# Side-chain swaps in an antibody Fv against ribosomal protein eL31

The target is large ribosomal subunit protein eL31 from Thermoprotei: MSEEGKITRSIHVIPLKRVYWGRRTNRADRAVRLIRKYVRRHFKEAEKIIIDPAVNEYVWSRSREKPPRRVIVEIRFDKEEKTAKVLLIRSSKAKIMSANSK

The starting Fv, numbered sequentially along its heavy (HC) and light (LC) chains, is: VH: EVQLLESGGGLVQPGGSLRLSCAASGFTGPIILSSWVRQAPGKGLEWVSAIFAGGRYTYYADSVKGRFTISRDNSKNTLYLQMNSLRAEDTAVYYCAKSADGFDYWGQGTLVTVSS VL: DIQMTQSPSSLSASVGDRVTITCRASQSKWAYENWYQQKPGKAPKLLIYAASILDSGVPSRFSGSGSGTDFTLTISSLQPEDFATYYCQQEDYSSGWTFGQGTKVEIK

Backbone model:
Amino acid sequence: MSEEGKITRSIHVIPLKRVYWGRRTNRADRAVRLIRKYVRRHFKEAEKIIIDPAVNEYVWSRSREKPPRRVIVEIRFDKEEKTAKVLLIRSSKAKIMSANSK
Amino acid sequence: EVQLLESGGGLVQPGGSLRLSCAASGFTGPIILSSWVRQAPGKGLEWVSAIFAGGRYTYYADSVKGRFTISRDNSKNTLYLQMNSLRAEDTAVYYCAKSADGFDYWGQGTLVTVSS
Amino acid sequence: DIQMTQSPSSLSASVGDRVTITCRASQSKWAYENWYQQKPGKAPKLLIYAASILDSGVPSRFSGSGSGTDFTLTISSLQPEDFATYYCQQEDYSSGWTFGQGTKVEIK
Repeated sequence: MSEEGKITRSIHVIPLKRVYWGRRTNRADRAVRLIRKYVRRHFKEAEKIIIDPAVNEYVWSRSREKPPRRVIVEIRFDKEEKTAKVLLIRSSKAKIMSANSK
Repeated sequence: EVQLLESGGGLVQPGGSLRLSCAASGFTGPIILSSWVRQAPGKGLEWVSAIFAGGRYTYYADSVKGRFTISRDNSKNTLYLQMNSLRAEDTAVYYCAKSADGFDYWGQGTLVTVSS
Repeated sequence: DIQMTQSPSSLSASVGDRVTITCRASQSKWAYENWYQQKPGKAPKLLIYAASILDSGVPSRFSGSGSGTDFTLTISSLQPEDFATYYCQQEDYSSGWTFGQGTKVEIK
């Protein structure tokens, strides 16, 4: 029985700028949907996707019409439960991590 | 230049009420979460309550649920903690803390003493 | 019922010693684990975020490691200014922001 299981952790920078190409009134909603789509594309084995409340609060932090142009997240994937959870990486730490991904 | 200034502490009898305030200034980046953390004299840190910047999600430690209410004033960058039905075990220094990366901003604390 | 068990509760060490503090969480699958330093009469200070990421300005002698439920803070060469109390914390939006009981580090 594996208690730690096969949980992987990876850092992702998810671009959200294309929500500005559509209507203003639901940009933040569309941004959250982009995050979900990103996870489906990159974690095809995931059957369940959980967006942590902190990510949603960050996307809505300025206004519904002004989501951030990108978000940096840690995605934890549990292979046994086929569950991906998206956790917010705050901006100062995100700069260090994204520099290393180049 | 980031400052968090708590106020509203003092001496109160058991069963009484107090309202703590935390005025914030100097922030230029996003703050996701605001929180109250307390420390009884000579004891460790205990998280009390948190509120997200959007104001839609509030959280309470089990020890204070139903007695304490966290809130914020949109226009004044001020965080509040309404404390009702106070008990002796609520005696502590109460810190205001804000999160951009963990609890990375802290005030200096305000002392609440509950005694008969 | 989330619990953070930190050990030891106190320790004494000499300047230059390697110090290790451990923290065990009852649940941590979806949580961040943070470490704080508090000096007498001062507010706490964030040292480590997400188990291993040093906050800005934290000396490199501090490091964090661990995953699952077991976490460590290591000071590779203890300095006089490291005399303080250290707290671990689990940050989890479903269960709260629970601190360990603290570890007081005293310099001999």

All structures and binding changes described here are computational predictions, not experimental observations.

## The HC loops and the Glu57 helix of the target

Due to leucine in place of HC Phe52 in CDR-H2, the predicted interaction is reinforced. The phenylalanine lies against target Pro53, Ala54 and Glu57, whereas leucine meets only Glu57, so the contacts do not explain the gain. This mutant becomes the parent sequence, on which further swaps are made.

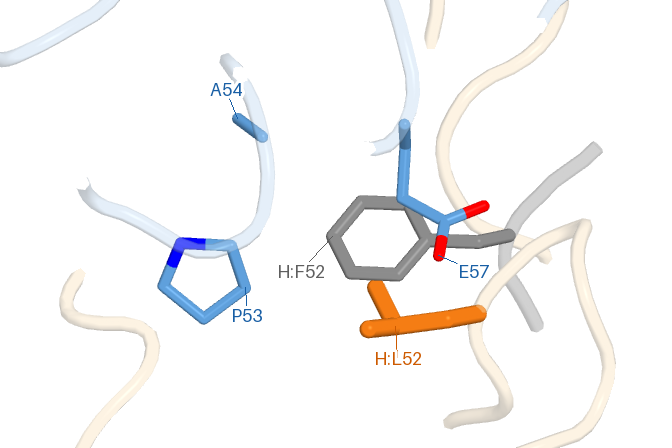
Leucine (orange) in place of HC Phe52 (gray), with target Pro53, Ala54 and Glu57 (blue). In every panel, a dashed line is a polar contact in that particular model; the text counts only contacts that most of the models share.

The mutant with proline in place of HC Ile32 (CDR-H1) and glutamine in place of LC Tyr32 (CDR-L1) is predicted to grip far less tightly. In the parent sequence, the isoleucine covers target Ala54, Glu57 and Tyr58, while the tyrosine rests on target Leu87 and Leu88 and hydrogen-bonds to the latter's backbone. The mutant cannot be placed reliably, and neither swap can be blamed alone.

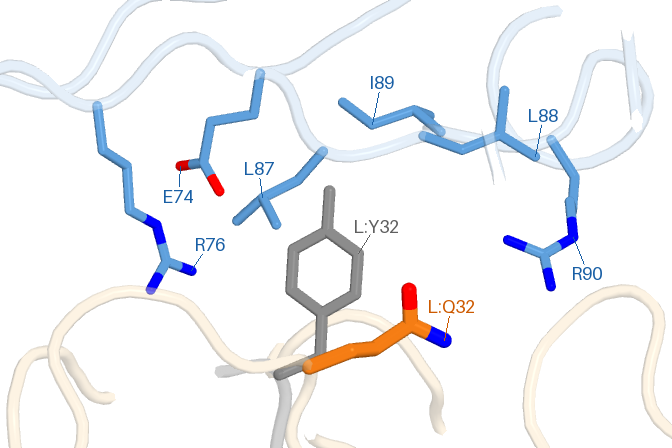
Glutamine in place of LC Tyr32, overlaid on the parent pose near target Glu74, Leu87 and Leu88.

## The LC loops and the target's strands

With tyrosine in place of LC Trp30 (CDR-L1) and glutamine in place of LC Leu54 (CDR-L2), the complex is expected to form far less readily. No dependable binding mode emerges. The tryptophan spans target Arg76, Asp78, Thr83 and Lys85 and the leucine has no lasting contact, so losing the larger ring is the likelier cause.

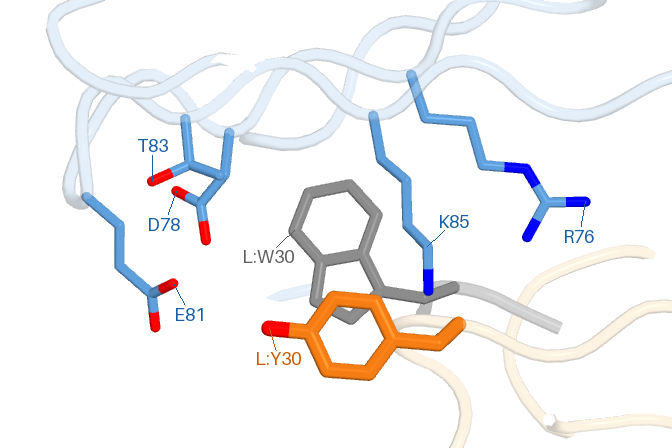
Tyrosine in place of LC Trp30, overlaid on the parent pose near target Arg76, Asp78, Thr83 and Lys85.

Against the parent sequence, glycine in place of LC Leu54 is computed to be negative for binding. The glycine grazes target Lys93, and the Fv shifts, giving LC Glu33 salt bridges to target Arg9 and Arg76. Since the leucine has no stable partner on the target, the cost may come from a looser loop.

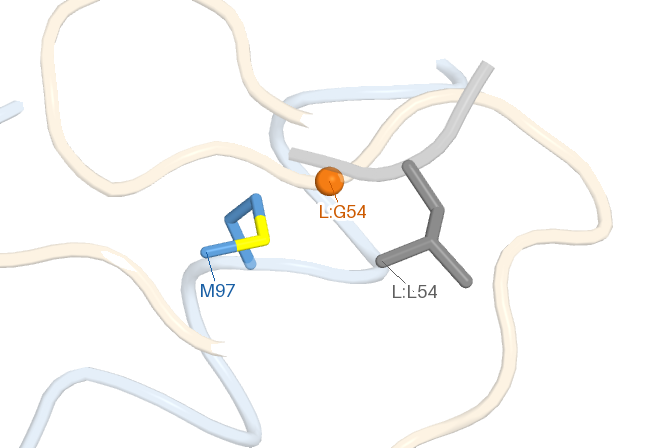
Glycine in place of LC Leu54, with target Met97.

A mutant with glutamine in place of HC Ile32 and glutamate in place of LC Tyr32 is predicted to bind far more weakly than the parent sequence. Its position is uncertain, but both swaps put polar groups where hydrophobic side chains meet target Tyr58 and Leu87, which plausibly costs packing.

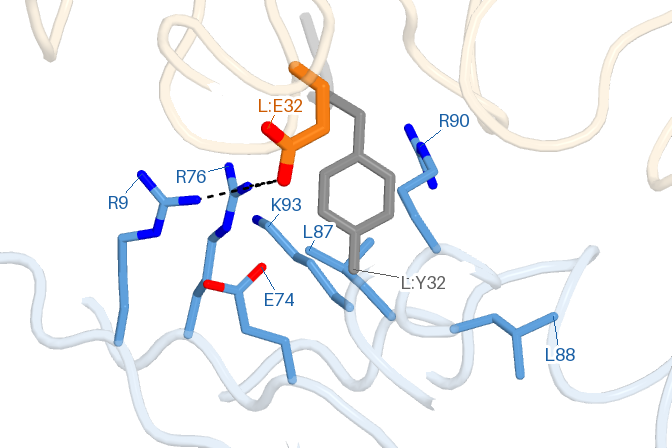
Glutamate in place of LC Tyr32, with target Glu74, Arg76, Leu87 and Leu88.

Due to methionine in place of LC Tyr32 and glutamate in place of LC Tyr93 (CDR-L3), the modelled interaction is severely undermined. No trustworthy structure results. Methionine lacks the hydroxyl suited to bonding with the target's Leu88 backbone. Glutamate replaces a ring lying over target Asp52, Pro53 and Ala54, and may repel the aspartate.

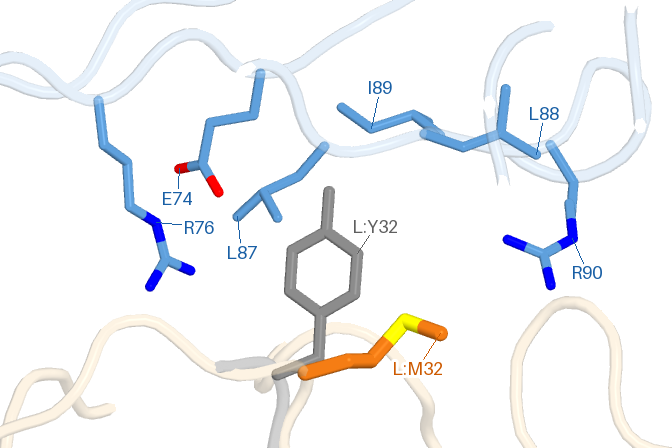
Methionine in place of LC Tyr32, overlaid on the parent pose near target Leu87 and Leu88.

## Around target Glu57 and Glu74

The form with proline in place of HC Gly54 (CDR-H2) and valine in place of both LC Tyr49 (framework) and LC Tyr93 is predicted to grip far less tightly. In the parent sequence, the glycine backbone hydrogen-bonds to target Glu57, and LC Tyr49 to target Arg90 and the Leu88 backbone. Proline has no amide hydrogen to donate and valine lacks tyrosine's reach, but without a credible structure the cause stays open.

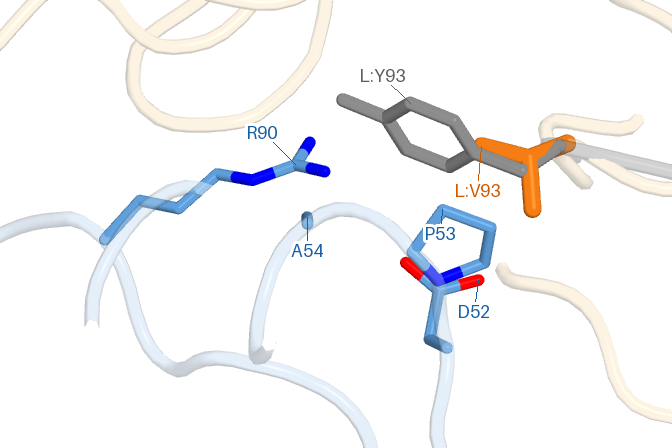
Valine in place of LC Tyr93, with target Asp52, Pro53 and Ala54.

With serine in place of HC Gly54 and glutamine in place of LC Tyr32, the complex is expected to form more readily. Serine keeps the backbone bond to target Glu57 and adds one through its hydroxyl. Glutamine retains the contact with target Leu87 and the bond to the Leu88 backbone, and also bonds to target Glu74. The Fv shifts, pairing LC Glu33 with target Arg9 and Arg76. Both swaps enter the parent sequence, and the result suggests that proline was the liability when this glutamine first appeared.

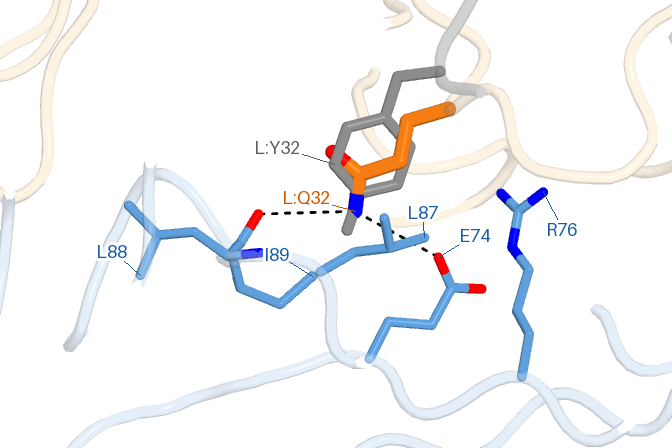
Glutamine in place of LC Tyr32, with target Glu74, Leu87 and Leu88.

The computed effect of arginine in place of HC Ala100 (CDR-H3) and tyrosine in place of LC Ser95 (CDR-L3) is negative for binding. Alanine only brushes target Arg90, whereas arginine brings a like charge close to it. Neither residue at LC position 95 engages the target steadily, and LC Gln32 loses its bond to target Glu74, which may contribute.

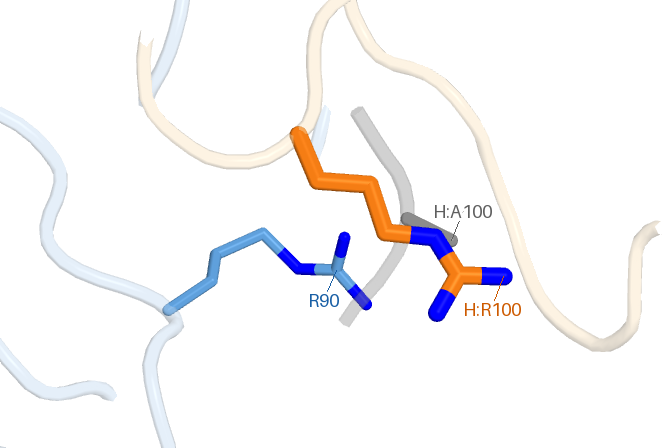
Arginine in place of HC Ala100, with target Arg90.

A mutant with serine in place of LC Lys29, tyrosine in place of LC Glu33 (both CDR-L1) and aspartate in place of LC Ala51 (CDR-L2) is predicted to bind more weakly. It loses the lysine's salt bridges to target Asp78 and Glu81 and its backbone bond to target Arg76. The aspartate takes over the glutamate's pairing with target Arg9 and Arg76, but sits near the like charge of target Glu74, apparently a poor exchange.

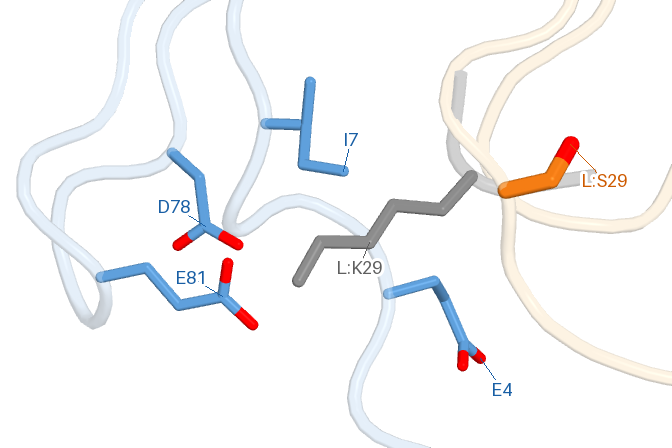
Serine in place of LC Lys29, with target Ile7, Asp78 and Glu81.

## The target's Arg90 loop and its surroundings

With valine in place of HC Pro30 (CDR-H1), phenylalanine in place of HC Ile32 and glutamine in place of LC Tyr49, the predicted interaction is essentially undisturbed. Valine extends the contact with target Ser61 to Arg62, phenylalanine meets target Tyr58, Leu88 and Arg90, and glutamine bonds to that arginine's backbone. Loss of the LC Glu33 salt bridges may offset these gains, and the parent sequence stands.

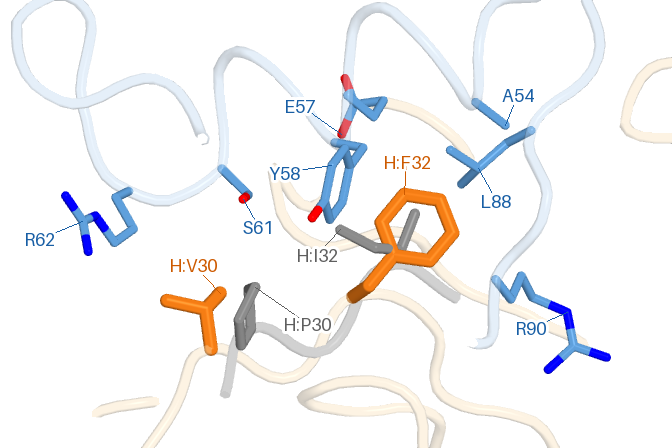
Phenylalanine in place of HC Ile32 and valine in place of HC Pro30, with target Tyr58, Ser61, Arg62 and Leu88.

The form with aspartate in place of HC Ser99 (CDR-H3) and asparagine in place of LC Tyr49 is predicted to grip about as tightly. Aspartate turns a glancing contact with target Arg90 into a salt bridge, while asparagine gives up the ring's packing there and only skims target Ile89. The effects may cancel, and neither swap is kept.

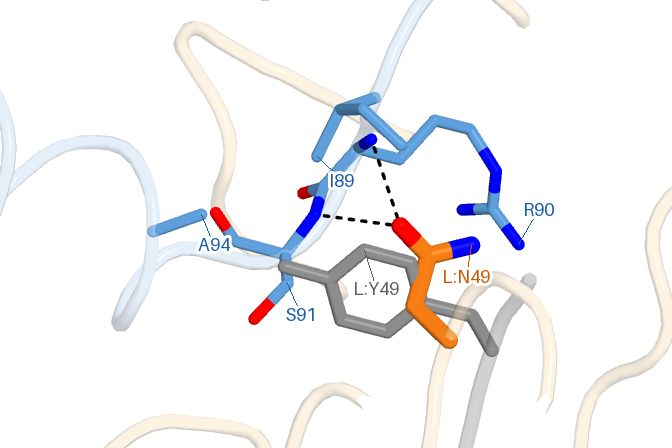
Asparagine in place of LC Tyr49, with target Ile89 and Arg90.

If the binder takes valine in place of both HC Ile32 and LC Ala31 (CDR-L1), the complex is expected to form far less readily. The shorter HC Val32 no longer reaches target Ala54. LC Val31 keeps its backbone bond to target Arg76, but LC Lys29 loses its own and the LC Glu33 salt bridges break, suggesting a disturbed CDR-L1. New contacts from HC Asp104 and LC Asp55 to target Arg90 do not compensate.

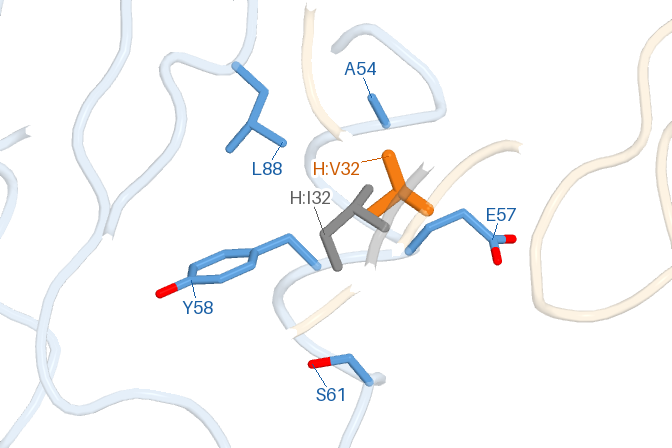
Valine in place of HC Ile32, with target Ala54, Glu57 and Tyr58.

Arginine in place of HC Ala100, asparagine in place of HC Asp101 (CDR-H3) and glutamine in place of LC Glu91 (CDR-L3) are together computed to be positive for binding. The glutamate's salt bridge to target Arg90 disappears, but both new HC residues settle against that arginine, and the asparagine bonds to its backbone. The LC Leu54 backbone also gains a bond to target Lys95. Closer fit may outweigh charge repulsion here, although HC Arg100 also appears in an earlier losing mutant. All three swaps join the parent sequence.

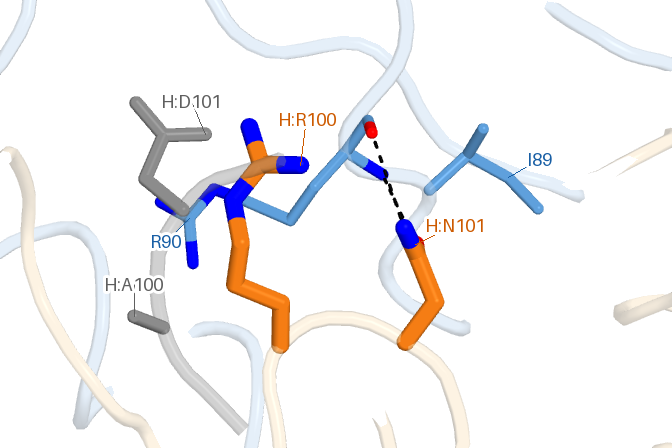
Asparagine in place of HC Asp101 and arginine in place of HC Ala100, with the old binder overlaid on the new pose near target Ile89 and Arg90.

## The target's helices and adjoining surface

A mutant with only valine in place of LC Tyr93 is predicted to bind far more weakly than the parent sequence. The ring covers target Asp52, Pro53 and Ala54, whereas valine reaches only Pro53, and LC Asp92 now approaches the like charge of target Asp52. This isolated swap points to a need for a broad side chain here.

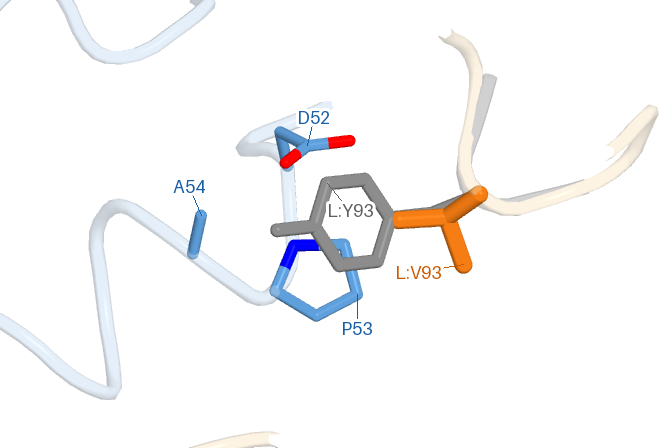
Valine in place of LC Tyr93, with target Asp52, Pro53 and Ala54.

Due to tyrosine in place of both HC Ala53 (CDR-H2) and HC Arg100, the modelled interaction is undermined. HC Tyr53 preserves the backbone bond to target Glu57, but HC Tyr100 leaves target Arg90 for Ser91 and Ala94. The Fv moves and HC Pro30 loses its hold on target Tyr58 and Arg90, a probable source of the cost.

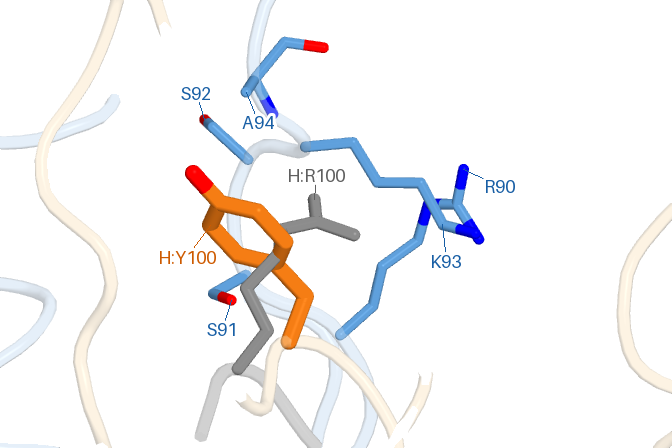
Tyrosine in place of HC Arg100, with target Arg90, Ser91 and Ala94.

The form with histidine in place of HC Ile32, glycine in place of HC Tyr59 (CDR-H2) and asparagine in place of LC Tyr49 is predicted to grip far less tightly. Histidine abandons the patch around target Tyr58 and Leu88, glycine loses a faint contact with target Pro53, and asparagine drops a bond to target Ser91. As the Fv shifts, HC Pro30 and HC Asn101 release the target's Arg90 backbone. The earlier tolerance of LC Asn49 casts suspicion on the HC swaps.

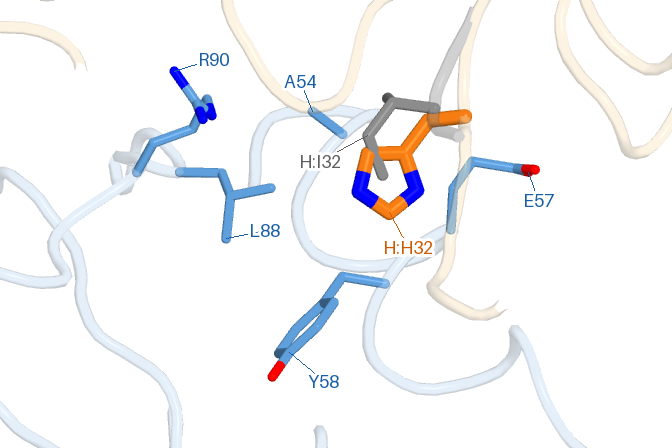
Histidine in place of HC Ile32, with target Ala54, Glu57, Tyr58 and Leu88.

With serine in place of HC Ala53, tryptophan in place of LC Gln32 and tyrosine in place of LC Asp55 (CDR-L2), the complex is expected to form less readily. Serine loses the backbone bond to target Glu57. Tryptophan bonds to target Glu74 but forfeits the bond to the target's Leu88 backbone. CDR-L2 also loses contacts with target Ile89 and Lys95, so the cost is probably shared.

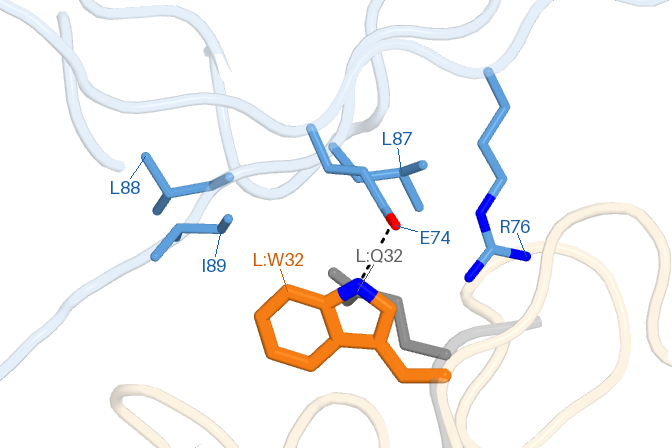
Tryptophan in place of LC Gln32, with target Glu74, Leu88 and Ile89.

## The interface as a whole

The best design carries HC Leu52, Ser54, Arg100 and Asn101 with LC Gln32 and Gln91, and is predicted to bind far better than the start: VH: EVQLLESGGGLVQPGGSLRLSCAASGFTGPIILSSWVRQAPGKGLEWVSAILASGRYTYYADSVKGRFTISRDNSKNTLYLQMNSLRAEDTAVYYCAKSRNGFDYWGQGTLVTVSS VL: DIQMTQSPSSLSASVGDRVTITCRASQSKWAQENWYQQKPGKAPKLLIYAASILDSGVPSRFSGSGSGTDFTLTISSLQPEDFATYYCQQQDYSSGWTFGQGTKVEIK

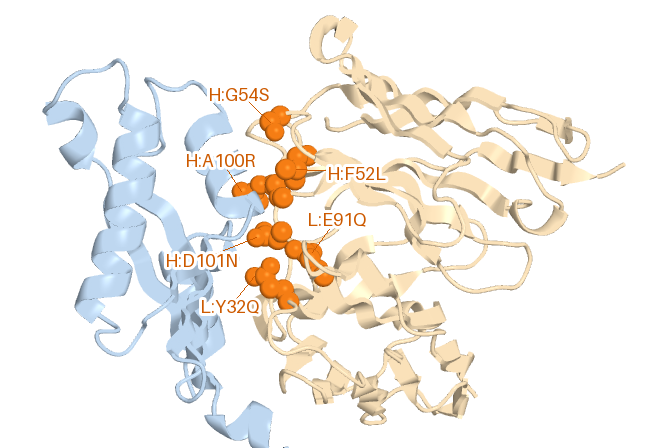
The final complex, with the target pale blue, the binder pale orange and side chains that differ from the start as orange spheres.

Along the target's Glu57 helix, the predictions favor a sizeable hydrophobic residue at HC 32, a broad ring at LC 93, and hydrogen-bond donors at HC 53 and 54, the latter a serine. Across its strands, they favor lysine at LC 29 for the acidic residues, tryptophan at LC 30, and a side chain at LC 32 that can bond to the target's Leu88 backbone. At target Arg90, close packing and backbone hydrogen bonds from HC Pro30 and HC Asn101 appear more useful than a salt bridge.

The predictions argue against shrinking LC Tyr93, placing glycine at LC 54, or counting on new salt bridges alone. Less certainly, because these swaps come in combination, they also disfavor small or polar residues at HC 32 and proline at HC 32 or 54.